The target was a two-component transcriptional regulator of the LytTR family, from Bacteroidota. Its site lay near the C terminus, where a short strand and its flanking loops ran beside a helix. The binder was a nanobody of 126 residues. All structures and binding outcomes described here came from computation, and none was measured.

Target sequence: MQPCRILIVEDESLVAMDMERMLTHIGYEVLPNVNNYDEALQLLDTTKPDLVLLDINLNDTKTGIDLSQRIQQQYKLPFIYITSHSDKTTVDQAIVTKPSGYLLKPFDENDLYTAIEVALSNFSGKQSNHHQQEAALVCKDALFIKNDKNFVRVDIDDICWIESEHNYLYIISPKGKHIIRSNFRDFQQQVPAAKFIQVHKSYVINLDKVEAFSHTDITINGKEIPLSRLYKDDFFACMKRIL

Starting nanobody: EVQLVESGGGLVQPGGSLRLSCAASGRVSDLLFMAWYRQAPGKGRELVAGIAVFDIIKYADSVKGRFTISRDNAKNTLYLQMNSLRPEDTAVYYCVASEIIYITRRFSFEDQYAYWGQGTLVTVSS

Here is the predicted structure of the unmutated complex.
């Protein structure tokens, strides 16, 4: 797969250099940094990036919001705002442009990686499947769950089991519990089918986390998960392959 | 509740053979594995051989090639064929069964969740 190509639009050179260093370490291709509206448009025309990182506050004549509106109208690319501190008026204007992400300074490499992966997945998914806005995304090997201004990364390999209650899924991992508005059908379409299996009307488990089982219960992370008769044969078939 | 009854122990000379049997009765359909454990005087219990669901079999290194575990599911009976017996095989042999199987410790279990027989003595001596 070709590396994702990132354009940085930032007028603070030390911040741009830090972002370039982080993005290169992650494995992205970083295009020449630009610090103003006109240079950004020139590079957008000539280099065709896959994603744009842009500071809301570029200069007094044109802002990152002005640039994003042009990107939305003419280039149709995902973009993420980078900002230090914004008053309510600036944030309200930024949200209307429907960015693929919003990242507050200061941020670390993981914050930047998460924002980019979510933005790329969101942009692709919204174009392809006519779906409702979801509070969470599956991207490569992780689930990204919205938490105020950012998404929290939950590695799929860390998920122990998922519990259904009404219109919510409770995603259980050793590091905590996360809640999303979803159902098993939608969740299982987004994760590796070979890793997650339903074992009860209210439980989907990660097969890699099974510690023990009986005809009636499955032990994961020291907890007993009920195994109902309807699901038992499929579960035992999976265990036969793993054992 | 499951009951396990061992038989076939006795005195045998080095190099000899014995066949142990363990008859299981009661609610045996819930069992996922059965095994033979042994305990020599003054020593702890150790796994000898086990057979679990999906025909998974394990032997202790000290008995590989000499002992054979088998099961007759129609009779709910576990067997241990012991050949080329050595004095160090002298122990009380216990039949063990469990409704729970552990992925990483397949033939280890908590005593409170396992069914044990009364044991049968095997003595290997000239």
């Amino acid at each position: 797969m070709q590396p994702c190509r990132i354009l940085i639009v930032e007028d603070e050179s030390l911040v741009a250099m830090d972002m370039e260093r982080m993005l290169t370490h992650i494995g992205y291709e970083v295009l020449p940094n630009v610090n103003n509206y006109d240079e950004a448009l020139q590079l957008l025309d000539t280099t065709k990036p896959d994603l744009v990182l842009l500071d809301i506050n570029l200069n007094d004549t044109k802002t990152g919001i002005d640039l994003s509106q042009r990107i939305q109208q003419q280039y149709k690319l995902p973009f993420i705002y980078i900002t230090s501190h914004s008053d309510k008026t600036t944030v309200d204007q930024a949200i209307v442009t429907k960015p693929s992400g919003y990242l507050l300074k200061p941020f670390d490499e993981n914050d930047l990686y998460t924002a980019i992966e979510v933005a790329l997945s969101n942009f692709s998914g919204k174009q392809s499947n006519h779906h409702q806005q979801e509070a969470a995304l599956v991207c490569k090997d992780a689930l990204f769950i919205k938490n105020d201004k950012n998404f929290v990364r939950v590695d799929i390999d860390d998920i122990c089991w998922i519990e259904s209650e009404h219109n919510y899924l409770y995603i259980i991992s050793p590091k905590g519990k996360h809640i999303i508005r979803s159902n098993f059908r939608d969740f299982q379409q987004q994760v590796p089918a070979a890793k997650f299996i339903q074992v009860h009307k209210s439980y989907v488990i990660n097969l890699d986390k099974v510690e023990a089982f009986s005809h009636t219960d499955i032990t994961i992370n020291g907890k007993e998960i009920p195994l109902s008769r309807l699901y038992k044969d499929d579960f035992f078939a999976c265990m036969k392959r793993i054992l | 509740e499951v009951q396990l009854v061992e038989s076939g122990g006795g005195l045998v000379q080095p190099g000899g053979s014995l066949r142990l049997s363990c008859a299981a009765s009661g609610r045996v359909s819930d069992l996922l594995f059965m095994a033979w454990y042994r305990q020599a005087p003054g020593k702890g219990r150790e796994l000898v051989a086990g057979i679990a669901v999906f025909d998974i079999i394990k032997y202790a290194d000290s008995v590989k090639g000499r002992f054979t575990i088998s099961r007759d599911n129609a009779k709910n009976t576990l067997y241990l064929q012991m050949n080329s017996l050595r004095p160090e095989d002298t122990a009380v042999y216990y039949c063990v069964a469990s409704e729970i199987i552990y992925i990483t410790r397949r033939f280890s279990f908590e005593d409170q969740y396992a069914y044990w027989g009364q044991g049968t003595l095997v003595t290997v001596s000239s």

Numbering is sequential along each chain and follows no antibody scheme, so every residue above 200 belongs to the target. The site took in the strand E211, A212 and F213, the loop residues V210, S214 and H215, the helical residues F236, M239 and K240, and the terminal L243.

In the starting design, CDR3 lay along the strand, with backbone hydrogen bonds from I101 to F213 and from I103 to E211. L32 of CDR1 sat among F213, S214, H215 and F236. F54 of CDR2 rested on the helix and L243, which I56, I103 and R106 also reached.

Round 1 tried Y102P in CDR3, and with it in place the nanobody was predicted to bind worse. Tyrosine had rested against A212, whereas proline only grazed E211 and A212. The binder's T104 gained a backbone hydrogen bond to E211, but this did not make up the difference. Proline restricts the backbone and offers little surface, and either property may have been a poor fit between the strand-pairing residues.

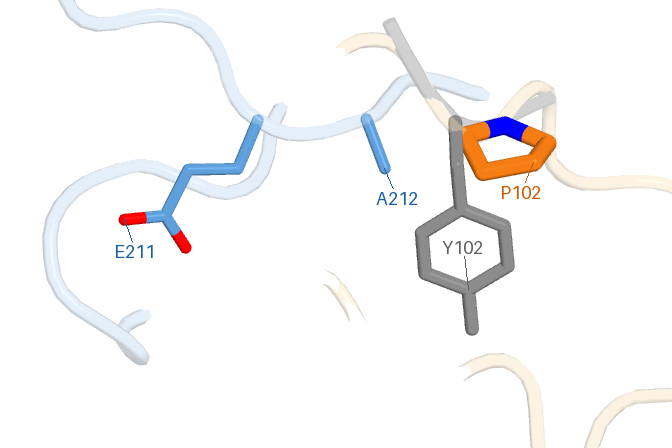
Y102P beside E211 and A212, with the old side chain in gray, the new one in orange and target residues in blue. Only one of the repeated predictions is pictured each time, with dashes for its possible hydrogen bonds; the text counts only contacts that most of the models share.

Binding after F54L+I103N, in round 2, was predicted to be far weaker. F54 had covered F236, M239, K240 and L243, and I103 had lain against V210, E211, F213 and L243. The variant could not be placed reliably on the target. Shrinking one hydrophobic side chain and making another polar probably undermined this largely nonpolar interface, although the share of each edit was unknown.

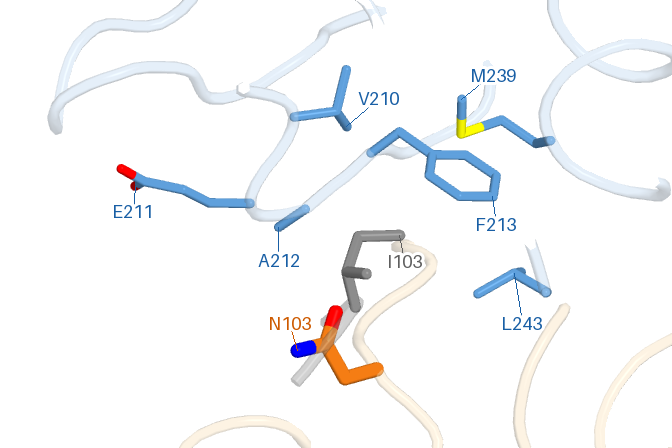
I103N, laid onto the earlier design's pose, with target residues V210 to F213, M239 and L243.

The L31S edit of round 3 seemed to hurt predicted binding severely. This CDR1 leucine had only brushed H215, yet with serine no dependable binding mode emerged. So slight a contact did not explain the loss. Leucine may have supported the loop conformation that presented its neighbor, L32.

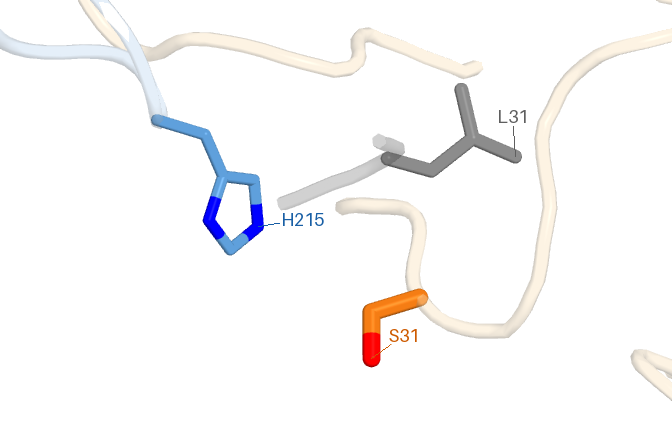
L31S near the target's H215, superposed on the earlier design's pose.

In round 4, D30S+I103L appeared to be of little consequence for computed binding. Serine skimmed H215 as aspartate had, and leucine kept the packing partners of isoleucine along with the backbone bond to E211. An aliphatic side chain of equal size could apparently fill the same space. The starting design remained the best design so far.

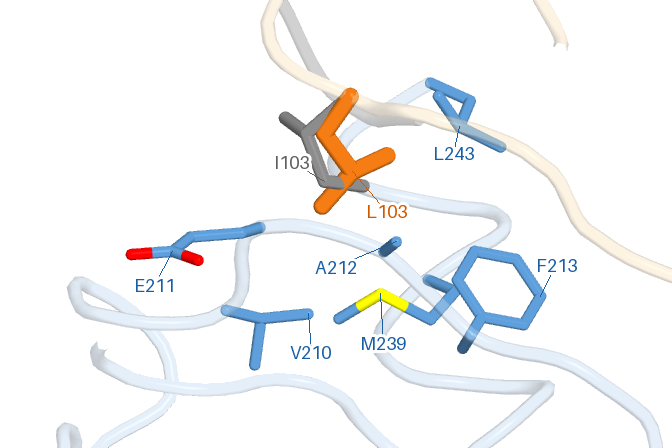
I103L against the target's V210 to F213, M239 and L243.

Round 5 introduced A52N in CDR2, and with it the nanobody was expected to bind better. Alanine had made no lasting contact, while asparagine just reached L243. Around it, F54 gained contact with F213, and I101 took over from I103 against L243. The benefit may have come from this resettling of hydrophobic neighbors more than from the amide's own light contact. A52N was carried forward.

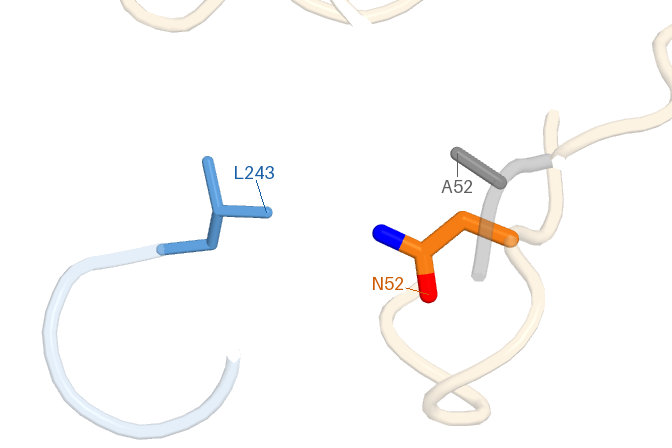
A52N beside the target's L243.

Modelled binding after I103L alone, in round 6, was about the same as that of the best design so far. Leucine kept V210, E211, F213 and the backbone bond, and added L243. Meanwhile I101 left L243, and R106 lost both its packing there and a hydrogen bond to that residue's backbone. The contacts at the target's terminus seemed to be exchangeable at little cost, and the edit was not retained.

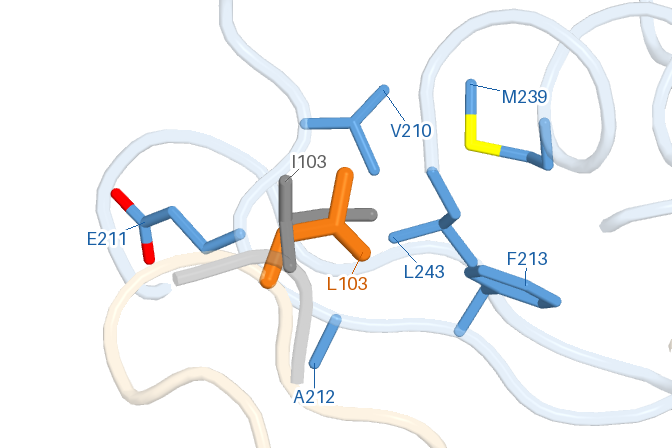
I103L in the N52 design, with the target's V210 to F213, M239 and L243.

In round 7, the L32Y edit seemed to do great harm to predicted binding. Leucine had fitted among F213, S214, H215 and F236, where strand, loop and helix met. The tyrosine variant had no trustworthy placement, perhaps because a long, rigid ring with a polar tip could not occupy the same recess.

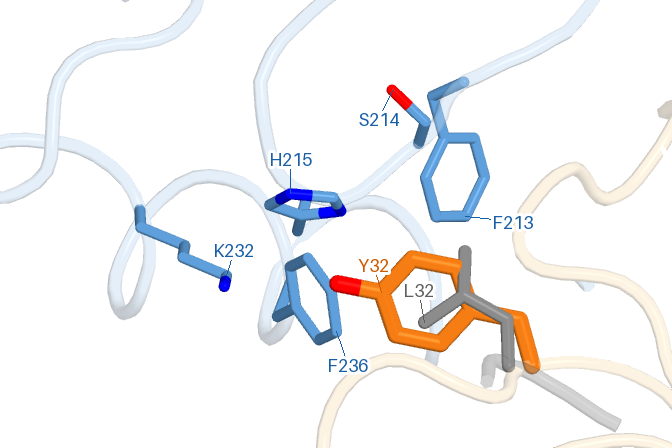
L32Y among target residues F213, S214, H215, K232 and F236.

Placed in the best design so far in round 8, I103L+F109D appeared roughly neutral for predicted binding. Leucine again preserved the strand contacts, this time adding M239. The binder's T104 came against E211, and R106 let go of L243. Position 109 of CDR3 had no persistent contact as either phenylalanine or aspartate, which probably explained why so drastic a chemical change was tolerated. Neither edit was kept.

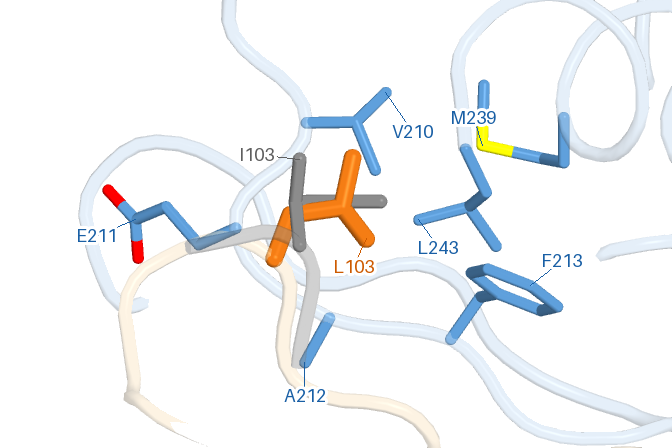
I103L from the paired edit, with the target's V210 to F213, M239 and L243.

Binding after L31N+I101V, in round 9, was computed to be far weaker. Asparagine lost the light contact with H215. Valine kept its backbone bond and packing with F213 but, being one carbon smaller, no longer reached L243. R106 also left L243, while I103 regained it. The edits were not tested separately, although the earlier result with serine made a polar residue at position 31 a reasonable suspect.

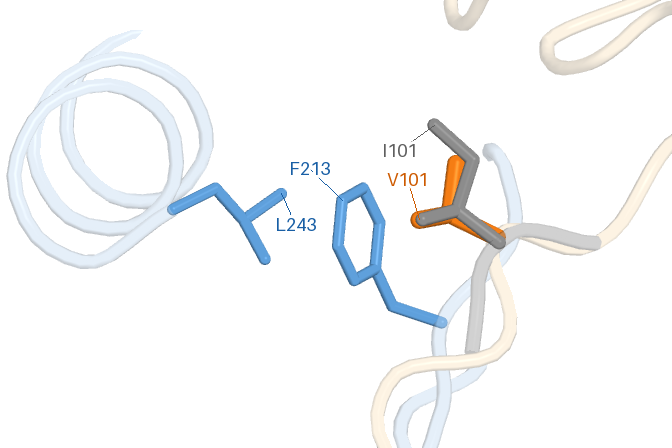
I101V beside the target's F213 and L243.

Round 10 tried L32D, and with it the nanobody was predicted to bind far worse. Where leucine had nestled against F213, S214, H215 and F236, aspartate yielded no credible complex. A carboxylate is costly to strip of water, and the target's phenylalanines would offer little in return. Together with the tyrosine result, this suggested that the recess selected for both size and nonpolar character.

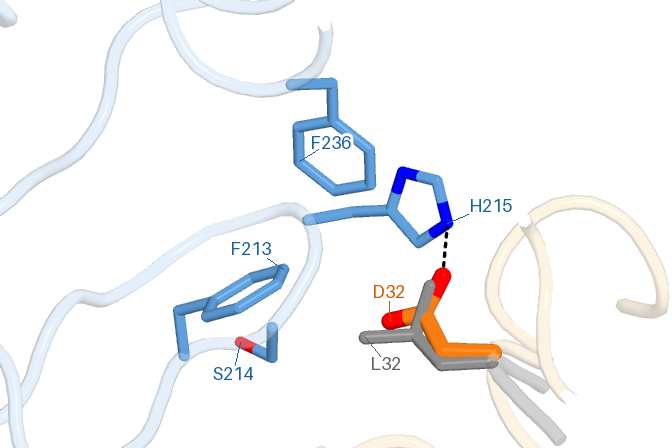
L32D among the target's F213, S214, H215 and F236.

The T104R+R106N pair of round 11 seemed to help predicted binding. Position 104 held no steady contact before or after, and asparagine at 106 gave up arginine's packing and hydrogen bond with L243. The contacts therefore did not explain the gain. Moving the positive charge along CDR3 may have altered the loop's shape or its electrostatics, but neither edit could be credited alone. Both joined A52N in the best design so far.

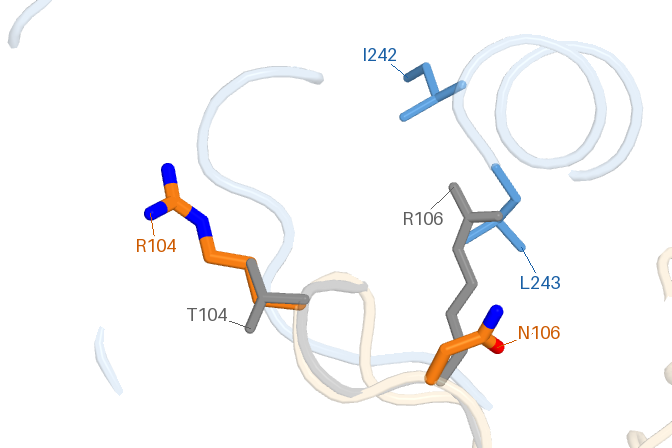
T104R+R106N with the target's I242 and L243.

In round 12, F54M appeared strongly unfavorable to modelled binding. Phenylalanine had spanned F213, F236, M239, K240 and L243. Methionine retained all but L243, and I103 picked up M239. With so much contact preserved, the size of the loss suggested that hydrophobicity was insufficient here, and that a flexible chain could not replace a broad, flat ring beside the target's aromatic residues.

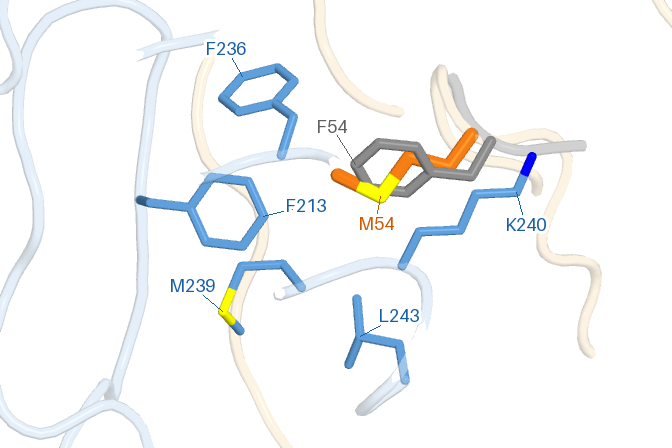
F54M against target residues F213, F236, M239, K240 and L243.

Round 13 combined L31S+F54D, and the nanobody was expected to bind far worse. No convincing arrangement replaced the one in which L31 had brushed H215 and F54 had bridged strand and helix. L31S had already been very damaging alone, so the cost of aspartate could not be separated, although a charge was unlikely to suit that mostly hydrophobic patch.

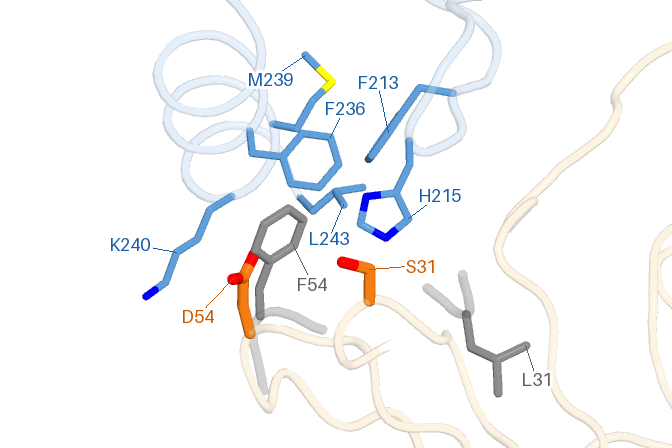
L31S+F54D, laid onto the earlier design's pose, with the target's F213, H215, F236, M239, K240 and L243.

Predicted binding after I56V, in round 14, was weaker. Valine in CDR2 still lay against L243, as isoleucine had, but over in CDR1 the backbone hydrogen bond from S29 to H215 disappeared. Removing a single carbon may have loosened the fit at one edge of the site and shifted the nanobody enough to affect the other.

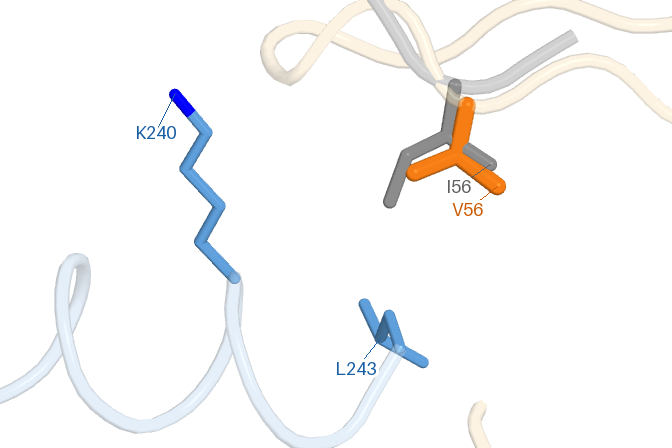
I56V near the target's K240 and L243.

The F33I edit of round 15 seemed to improve computed binding. Neither side chain made sustained contact with the target, so the interface offered no direct explanation. Position 33 adjoined L32 in CDR1, and a smaller, β-branched residue may have helped to seat that leucine or the neighboring loops. F33I was carried forward.

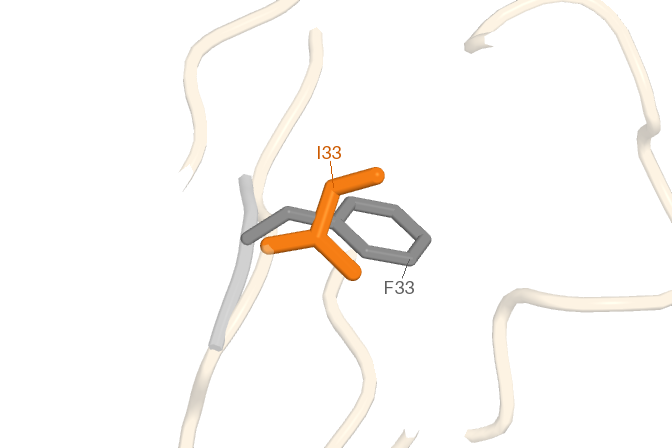
F33I in the nanobody, with no target residue close enough to be drawn.

Round 16 tried Y102M, and with it in place the nanobody was predicted to bind worse. Methionine met A212 just as tyrosine had, so the contacts did not account for the decline. Since both proline and methionine fell short, the aromatic ring or its hydroxyl probably contributed something, perhaps better coverage of the strand or support for CDR3.

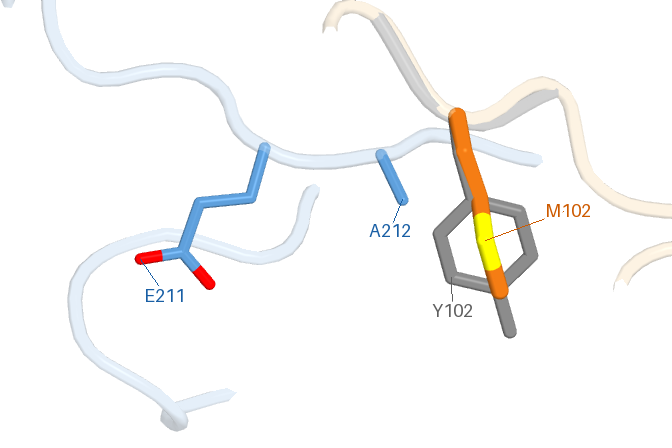
Y102M beside the target's E211 and A212.

Binding after F54G, in round 17, was predicted to be far weaker. The ring's contacts with F213, F236, M239, K240 and L243 dwindled to a glancing approach to K240, and a new contact between I103 and M239 did not compensate. Glycine presumably left the hydrophobic patch uncovered and may also have made CDR2 more mobile.

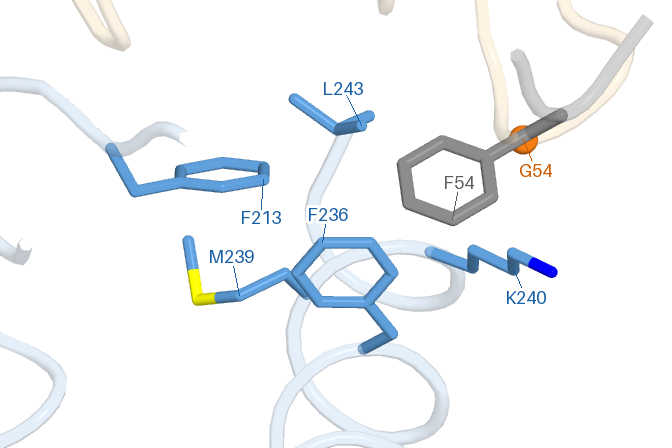
F54G with target residues F213, F236, M239, K240 and L243.

The best design overall was the one from round 15, carrying F33I+A52N+T104R+R106N. It was predicted to bind far better than the start, and its interface was modelled with confidence.

Final nanobody: EVQLVESGGGLVQPGGSLRLSCAASGRVSDLLIMAWYRQAPGKGRELVAGINVFDIIKYADSVKGRFTISRDNAKNTLYLQMNSLRPEDTAVYYCVASEIIYIRRNFSFEDQYAYWGQGTLVTVSS

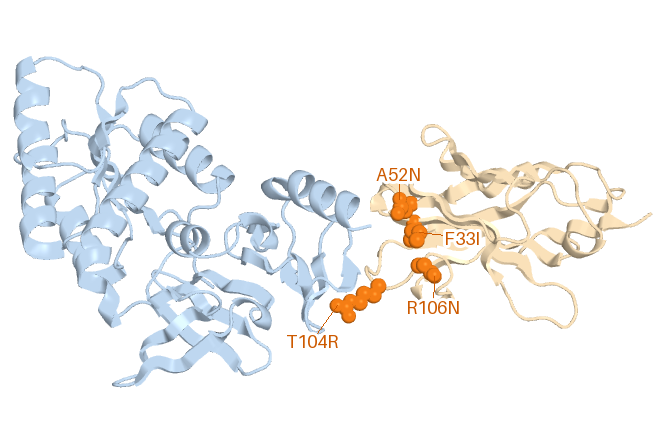
The whole final complex, with the target in pale blue, the binder in pale orange and the side chains that differ from the start as orange spheres.

The predictions favored a binder that paired with the target's strand and covered the hydrophobic surface beside it. In CDR3, this meant backbone hydrogen bonds from positions 101 and 103 to F213 and E211, with isoleucine retained at 101, tyrosine at 102 over A212, and either isoleucine or leucine at 103. In CDR2, it meant phenylalanine at 54 across strand and helix, and isoleucine at 56 against L243. In CDR1, it meant leucine at 32 in the recess by F213 and F236, another leucine at 31, and S29 within hydrogen-bonding reach of H215.

The predictions disfavored polar residues at 31, a bulky ring or a negative charge at 32, loss of the aromatic ring at 54 or 102, and a shorter side chain at 56. Asparagine at 103 and valine at 101 remained suspect, having appeared only alongside other edits. The computed gains came from I33, N52 and the pair R104 and N106, all with little or no target contact, so the favored course was to preserve the hydrophobic core of the interface and vary the residues around it.